Swapping side chains on a minibinder against a Nonomuraea membrane protein

The surface covered by this binder was a patch of strands and neighbouring loops on a membrane protein from Nonomuraea, whose sequence here may represent just one domain. The patch offered an exposed tryptophan among other greasy side chains, with polar and positively charged groups around them.

Target sequence: MAARAARTMMTSACAAIALGFSAAPANADEPTLPAAPKKVYSIEKIGKLMTNVHDGTRLLASCQADKGGTCTISRTFSVTRTIGVALGVSRSFVSGELNMSSARTVEVRAACTSRAFTSNNQIYKAYPSGTRQWYKVVEKYYVGGKLKRTTKSVPLQAFNPQGVSCLMRTK

Starting binder, 66 residues: DIIRRVLLNLAQMMDDDGPDSEIAERVIDDVVDSIMQQTGGGNSPDRRRRLRRLIKRAIRREARRR

Computed backbone of the complex, before any changes:
């Protein structure tokens, strides 16, 4: 190894002295990089697709009545489709991997009438309902076709609105 | 920042979305793993158990505020 490298360097040194002027810009001086590095991205799902869930972070509307009464929420809402991203991937990459629409919003209609209120300390609330998938973005780093590093994001979620869930809550 | 957002979403899932606590437990484990890697404190089972307990307590506290 060292003898081969030294012999090559010594004969190249004579040619390299002749080369130091004429060949220096061209080609030879970056042989230390074996191959261009490559990053490959994928989605790792955490569990199954969750159905019939709601997004409690997005109160759409609320209504109240006195004890014994009812109230109704009847409206159309424009709700954002949530798609988490990490490690520099795009929203469209994730939506493609999850077989999800990349459209920013979904119109959903609420048509909910509450049951009779059992106290004056209750409120009827509407939230987006739909599906949720938990996942991580996975980055695999290759040099010369060899896997050198795998990096995973924190858990992310995608929430796809399909309707509205109305729930009785305590104030 | 991102971890806080995950914890808030988990609090909602554990109280209101209902049916699949197995997924919530897997997400919690991934959050714990991420924190342990970022802080570099080694792979102590006791440290992992304490952190997991703290995270679950924080999730329950956040869920009660809703």
């Amino acid at each position: 190894m060292a003898a081969r490298a030294a012999r090559t360097m010594m004969t190249s040194a004579c040619a390299a002295i002749a080369l130091g002027f004429s060949a220096a810009p061209a080609n030879a001086d970056e042989p230390t990089l074996p191959a261009a590095p490559k990053k490959v991205y994928s989605i790792e799902k955490i569990g199954k697709l969750m159905t019939n869930v709601h997004d409690g972070t997005r109160l759409l509307a609320s209504c109240q009545a006195d004890k014994g009464g009812t109230c109704t929420i009847s409206r159309t809402f424009s709700v954002t489709r949530t798609i988490g991203v990490a490690l520099g991937v795009s929203r469209s990459f994730v939506s493609g991997e999850l077989n999800m629409s990349s459209a920013r919003t979904v119109e959903v209609r609420a048509a909910c009438t509450s049951r009779a209120f059992t106290s004056n300390n209750q409120i009827y609330k509407a939230y987006p309902s739909g599906t949720r998938q938990w996942y991580k973005v996975v980055e695999k780093y290759y040099v010369g076709g060899k896997l050198k590093r795998t990096t995973k994001s924190v858990p992310l979620q995608a929430f796809n609105p399909q309707g509205v869930s109305c729930l009785m809550r305590t104030k | 920042d991102i971890i806080r957002r995950v914890l808030l979403n988990l609090a909602q899932m554990m109280d209101d979305d209902g049916p699949d606590s197995e997924i919530a437990e897997r997400v919690i484990d991934d959050v714990v793993d991420s924190i342990m890697q970022q802080t570099g404190g080694g792979n102590s089972p006791d440290r992992r158990r304490r952190l997991r307990r703290l995270i679950k307590r924080a999730i329950r506290r956040e869920a009660r505020r809703r």

Nothing was measured in the lab: the structures were computed, and each effect was judged from the predicted interface.

In the starting model, the binder's first two helices met at the target's Trp134, which touched binder Val6, Asn9, Leu10, Met13, Ile23 and Val27. Target Ile46, Met50, Val154 and Pro155 extended the nonpolar surface, and binder Asp30 formed a salt bridge with target Lys136. All swaps were in the binder, and each variant was made from, and compared with, the best design so far.

1. R26E reversed the charge of an arginine in helix 2 that lay against target Ile46. The result was a predicted loss, and the starting design stayed. The variant could not be placed on the target with confidence, so there were no new contacts to read. A shorter side chain may have covered Ile46 less well, but that was no proof that the site needed a positive charge.

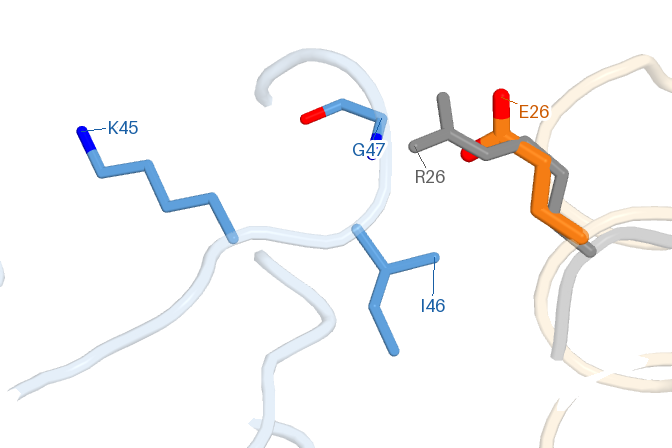
R26E beside target Lys45, Ile46 and Gly47, with the old side chain in gray, the new one in orange and the target's residues in blue. Dashes in these pictures mark polar contacts in a single prediction; the text follows the consensus of the predictions, so the two can differ.

2. A24P put a proline into helix 2, replacing an alanine that had no consistent contact with the target. This gave a predicted loss and no reliable binding arrangement. Proline lacks the amide hydrogen used in helical hydrogen bonds and restricts the backbone, so it probably disturbed the stretch carrying the binder's Ile23 and Val27.

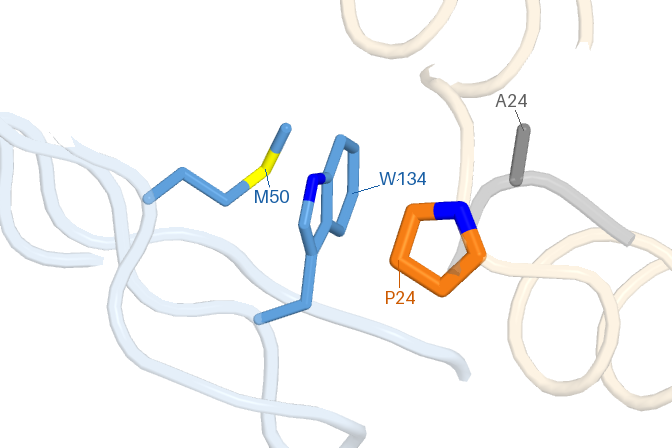
A24P shown with target Met50 and Trp134.

3. V27H replaced the helix 2 valine that nestled among target Ile46, Trp134 and Pro155. A predicted loss followed, with the binder's position left uncertain. Histidine is larger and more polar than valine, and these greasy neighbours likely offered it neither room nor good hydrogen-bond partners.

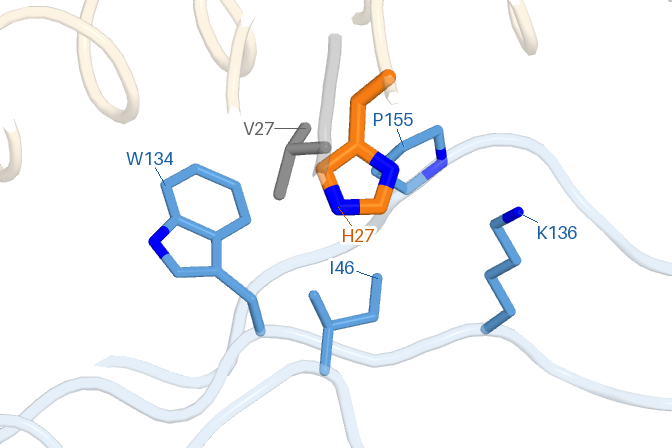
V27H among target Ile46, Trp134, Lys136 and Pro155.

4. R26I and S34L came together in helix 2, where the arginine had rested on target Ile46 and the serine had only grazed target Val154. The pair produced a predicted loss. No dependable complex emerged, so neither swap could be singled out, though adding grease next to greasy target residues was evidently not enough.

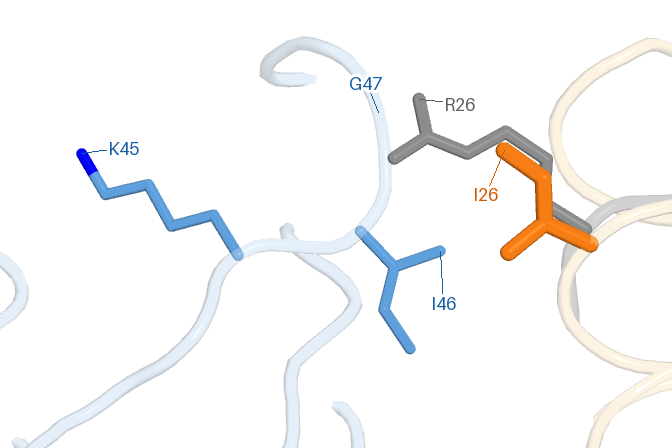
R26I near target Lys45, Ile46 and Gly47.

5. M13W enlarged the helix 1 methionine that touched target Met50 and Trp134, while D16N neutralized a loop aspartate that brushed target His54. Predicted binding was about level, and neither swap was kept. The new Trp13 reached only Met50, and Asn16 lay against His54 and hydrogen-bonded to it. Elsewhere, binder Asn9 let go of target Gln157, and binder Ile23 came off Trp134. The contacts made and broken may have roughly cancelled.

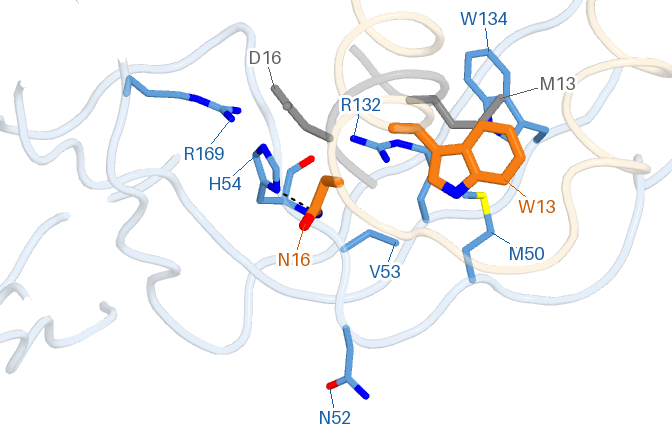
M13W and D16N with target Met50, Asn52, Val53, His54, Arg132, Trp134 and Arg169.

6. V27I added a single methylene group to the valine seated between target Ile46, Trp134 and Pro155. It brought a predicted loss, and the model no longer settled on a trustworthy placement. Isoleucine shares valine's branching and nonpolar character, so size was the likely trouble. Together with the histidine variant, this suggested a snug site with little space to spare.

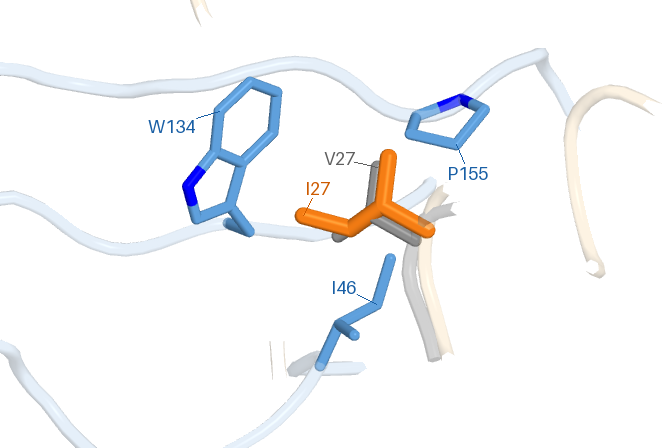
V27I with target Ile46, Trp134 and Pro155.

7. V31Q exchanged the next valine along helix 2, which sat on target Pro155, for a longer, polar side chain. The outcome was a predicted loss, without a credible model of the complex. A proline ring presents a small hydrocarbon face, which a compact valine probably covered better than a flexible amide could.

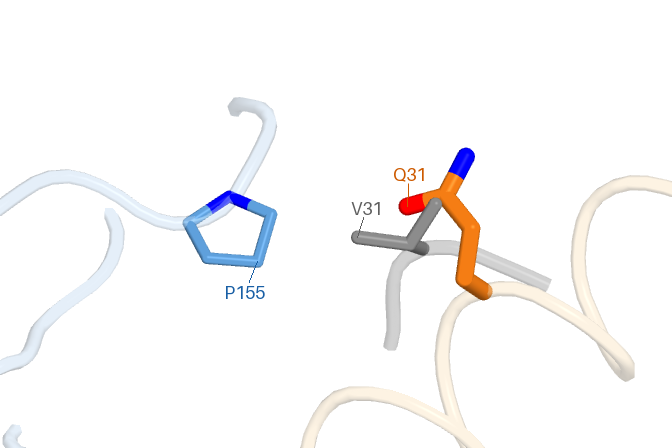
V31Q next to target Pro155.

8. R26A trimmed the arginine lying on target Ile46 to a methyl group. Here the calculation returned a predicted loss and could not locate the binder with any certainty. Arginine's hydrocarbon stem may have supplied useful packing. However, so many different swaps had now unsettled the starting complex that it may simply have been marginal, and sensitive to small disturbances.

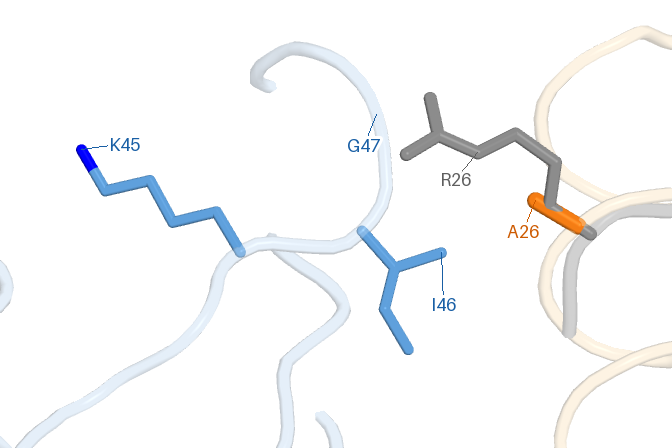
R26A alongside target Lys45, Ile46 and Gly47.

9. N9G removed the helix 1 side chain that touched target Trp134 and Gln157 and hydrogen-bonded to the latter. There was no appreciable predicted change, and the starting design remained the best so far. Glycine kept only faint contact with those residues. The hydrogen bond therefore seemed to contribute little, as is common when water can satisfy both partners equally well.

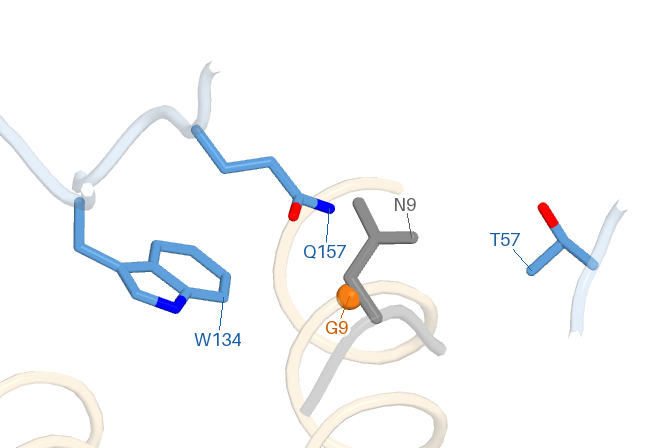
N9G with target Thr57, Trp134 and Gln157.

10. I2P and Q12S both altered helix 1. The isoleucine had leaned on target Val154, and the glutamine had lain against target Gly56 and hydrogen-bonded to its backbone. Together they gave a predicted gain, and both were carried forward. Pro2 only skimmed Val154, whereas Ser12 preserved the contact and the hydrogen bond with Gly56. Binder Met13 also reached target Arg132, and binder Arg66 met target Thr57. A shorter hydrogen-bonding side chain may have let the helix settle closer, and proline is usually tolerated at the start of a helix, but neither swap was tested alone.

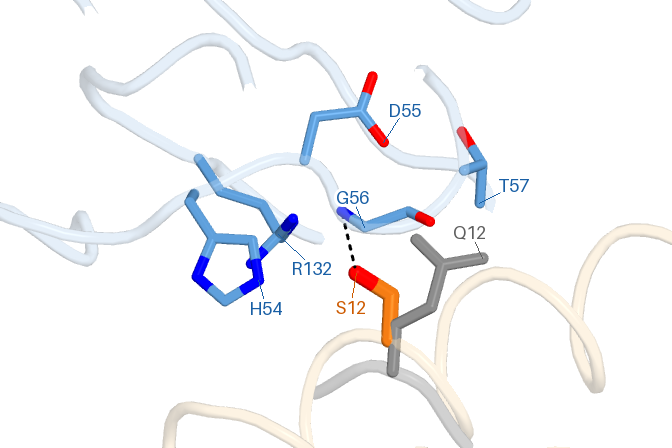
Q12S beside target His54, Asp55, Gly56, Thr57 and Arg132.

11. R66Q took the charge off the binder's last side chain, in a loop, where arginine had touched target Thr57 and hydrogen-bonded to the backbone of target Gly56. The predicted gain was large, and this variant became the best design so far. Gln66 rested against Gly56 without that hydrogen bond, while binder Ser12 stopped packing there. These contacts did not explain the improvement. One possibility was that removing a positive charge eased repulsion from a surface bearing target Arg132 and Arg169.

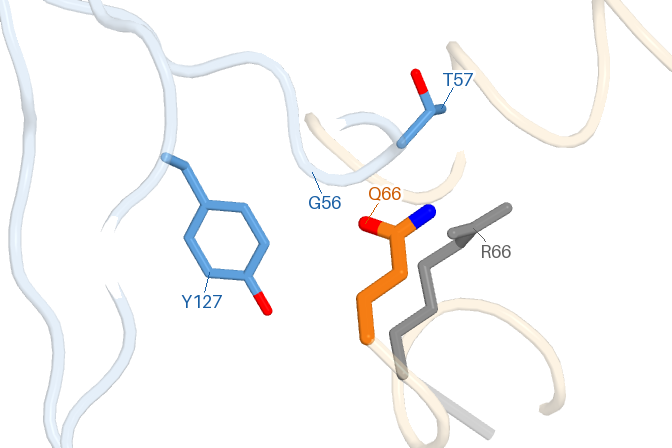
R66Q near target Gly56, Thr57 and Tyr127.

12. S34Y placed an aromatic ring in helix 2 where serine had hardly reached target Val154. It yielded a predicted gain and was added to the design. Tyr34 lay across target Ser153 and Val154, probably extending the buried surface at the rim while leaving its hydroxyl free to meet water. The earlier leucine at this position had come with a second swap, in a different background, so the two could not be compared fairly.

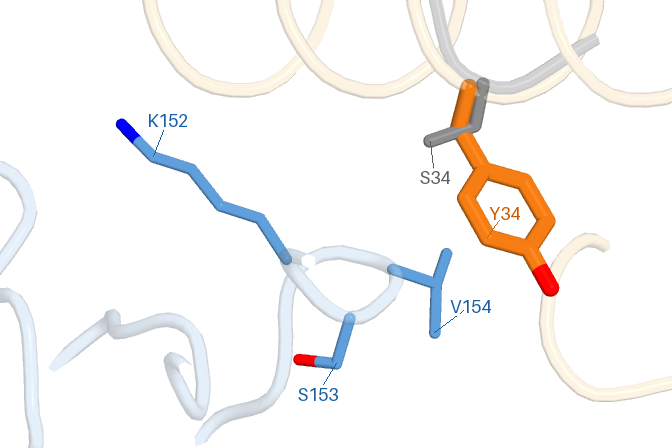
S34Y with target Lys152, Ser153 and Val154.

13. M14Q changed a helix 1 methionine with no lasting target contact, and R26E again replaced the arginine on target Ile46. The prediction was essentially unchanged, so the best design so far stood. Gln14 stayed clear of the target, and Glu26 packed against Ile46 as arginine had, presumably through its hydrocarbon stem. This differed from the first variant, although either the accompanying swap or the altered background could have been responsible.

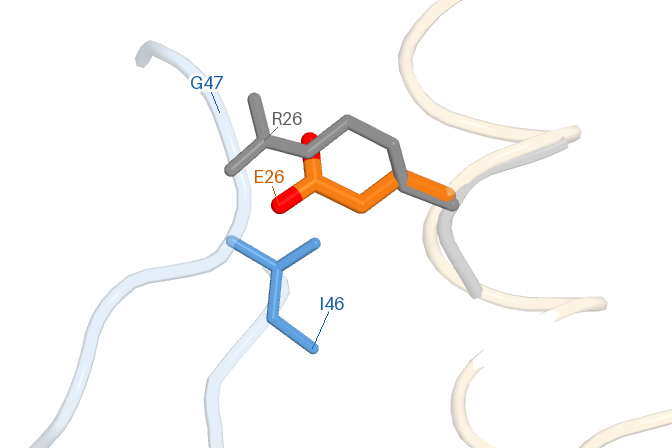
R26E beside target Ile46 and Gly47.

14. A24P was tried in the current design, where the helix 2 alanine still made no regular contact with the target. This time the predicted loss was large, and the alanine stayed. Pro24 touched target Met50, but binder Asp20 came away from that residue, binder Asp15 no longer packed on target His54, and binder Ser12 lost its hydrogen bond to target Gly56. Such scattered changes suggested that proline had distorted the helix and shifted the adjoining loop, which would fit the loss in both backgrounds.

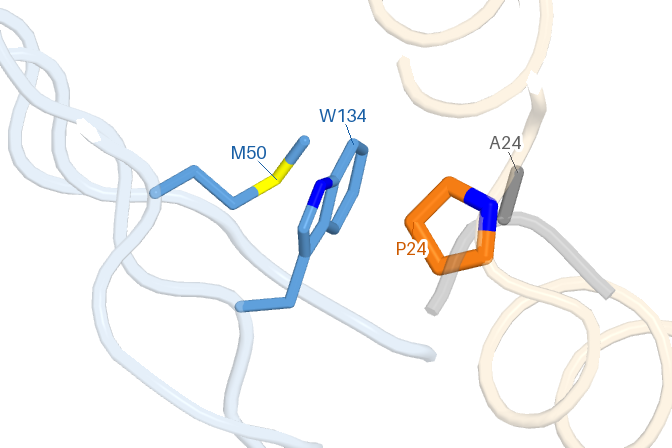
A24P with target Met50 and Trp134.

15. M13G stripped away the helix 1 side chain that touched target Met50, Arg132 and Trp134, and D16E lengthened a loop aspartate that just reached target Val53. Neither a gain nor a loss was predicted, and the swaps were dropped. Gly13 and Glu16 had no persistent target contacts, and binder Asp15 gave up both its packing on target His54 and its salt bridge to target Arg169. Meanwhile, the backbone of binder Ser12 hydrogen-bonded to His54, and binder Ile23 met target Lys48. The interface apparently compensated by rearranging, so Met13 looked less essential than its contacts implied.

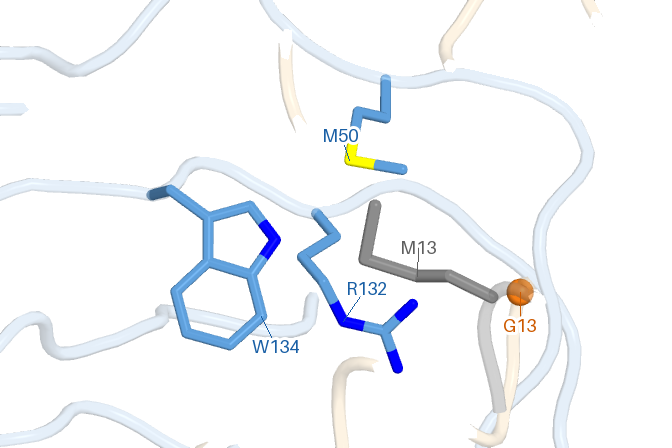
M13G near target Met50, Arg132 and Trp134.

16. R26E was made on its own, replacing the arginine that still lay on target Ile46. Predicted binding held steady, and arginine was retained. Glu26 again packed against Ile46, showing that the tolerance had not depended on M14Q. The likeliest reading was that this contact needed no particular charge, and that the improved interface could absorb a swap that had unsettled the starting one.

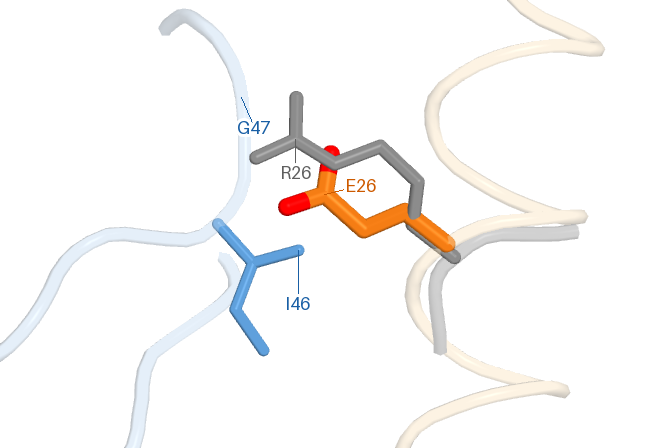
R26E next to target Ile46 and Gly47.

The best design overall was variant 12, which carried I2P, Q12S, S34Y and R66Q. It represented a large predicted gain over the start, and its interface was modelled with confidence.

Final binder: DPIRRVLLNLASMMDDDGPDSEIAERVIDDVVDYIMQQTGGGNSPDRRRRLRRLIKRAIRREARRQ

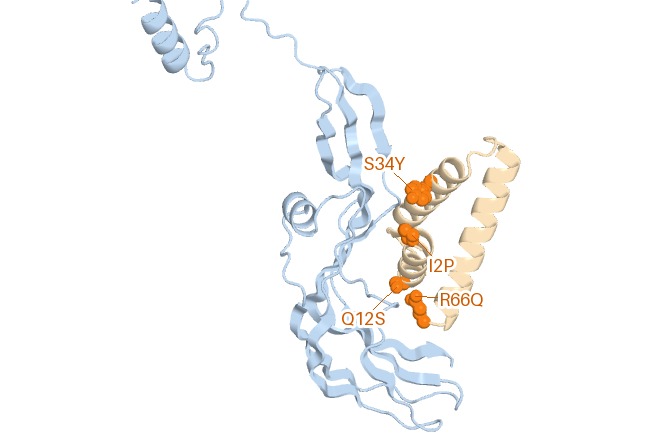
The whole final complex, with the target in pale blue, the binder in pale orange and the side chains that differ from the start as orange spheres.

For this target, the predictions favored a nonpolar core around its Trp134, Ile46, Met50 and Pro155. Binder Val27 and Val31 had the clearest support, with compact hydrophobic side chains preferred. Binder Val6, Leu10 and Ile23 completed the cover over Trp134, and binder Asp30 paired with target Lys136, but these positions were never swapped, so their importance rested on the models alone.

At the rim, the predictions favored tyrosine at binder position 34, over target Ser153 and Val154, and neutral glutamine rather than arginine at position 66. In the final model, that glutamine touched target Gly56, and its backbone hydrogen-bonded to target Arg169. Binder Ser12, favored only as a pair with Pro2, bonded to the Gly56 backbone, while binder Asp15 engaged target His54 and Arg169. Binder positions 9, 13 and 16 appeared forgiving, the last two only in paired swaps, and position 26 accepted either charge once the design had improved. The choices the predictions disfavored were extra bulk at position 27, polar glutamine at position 31 and proline within helix 2 at position 24.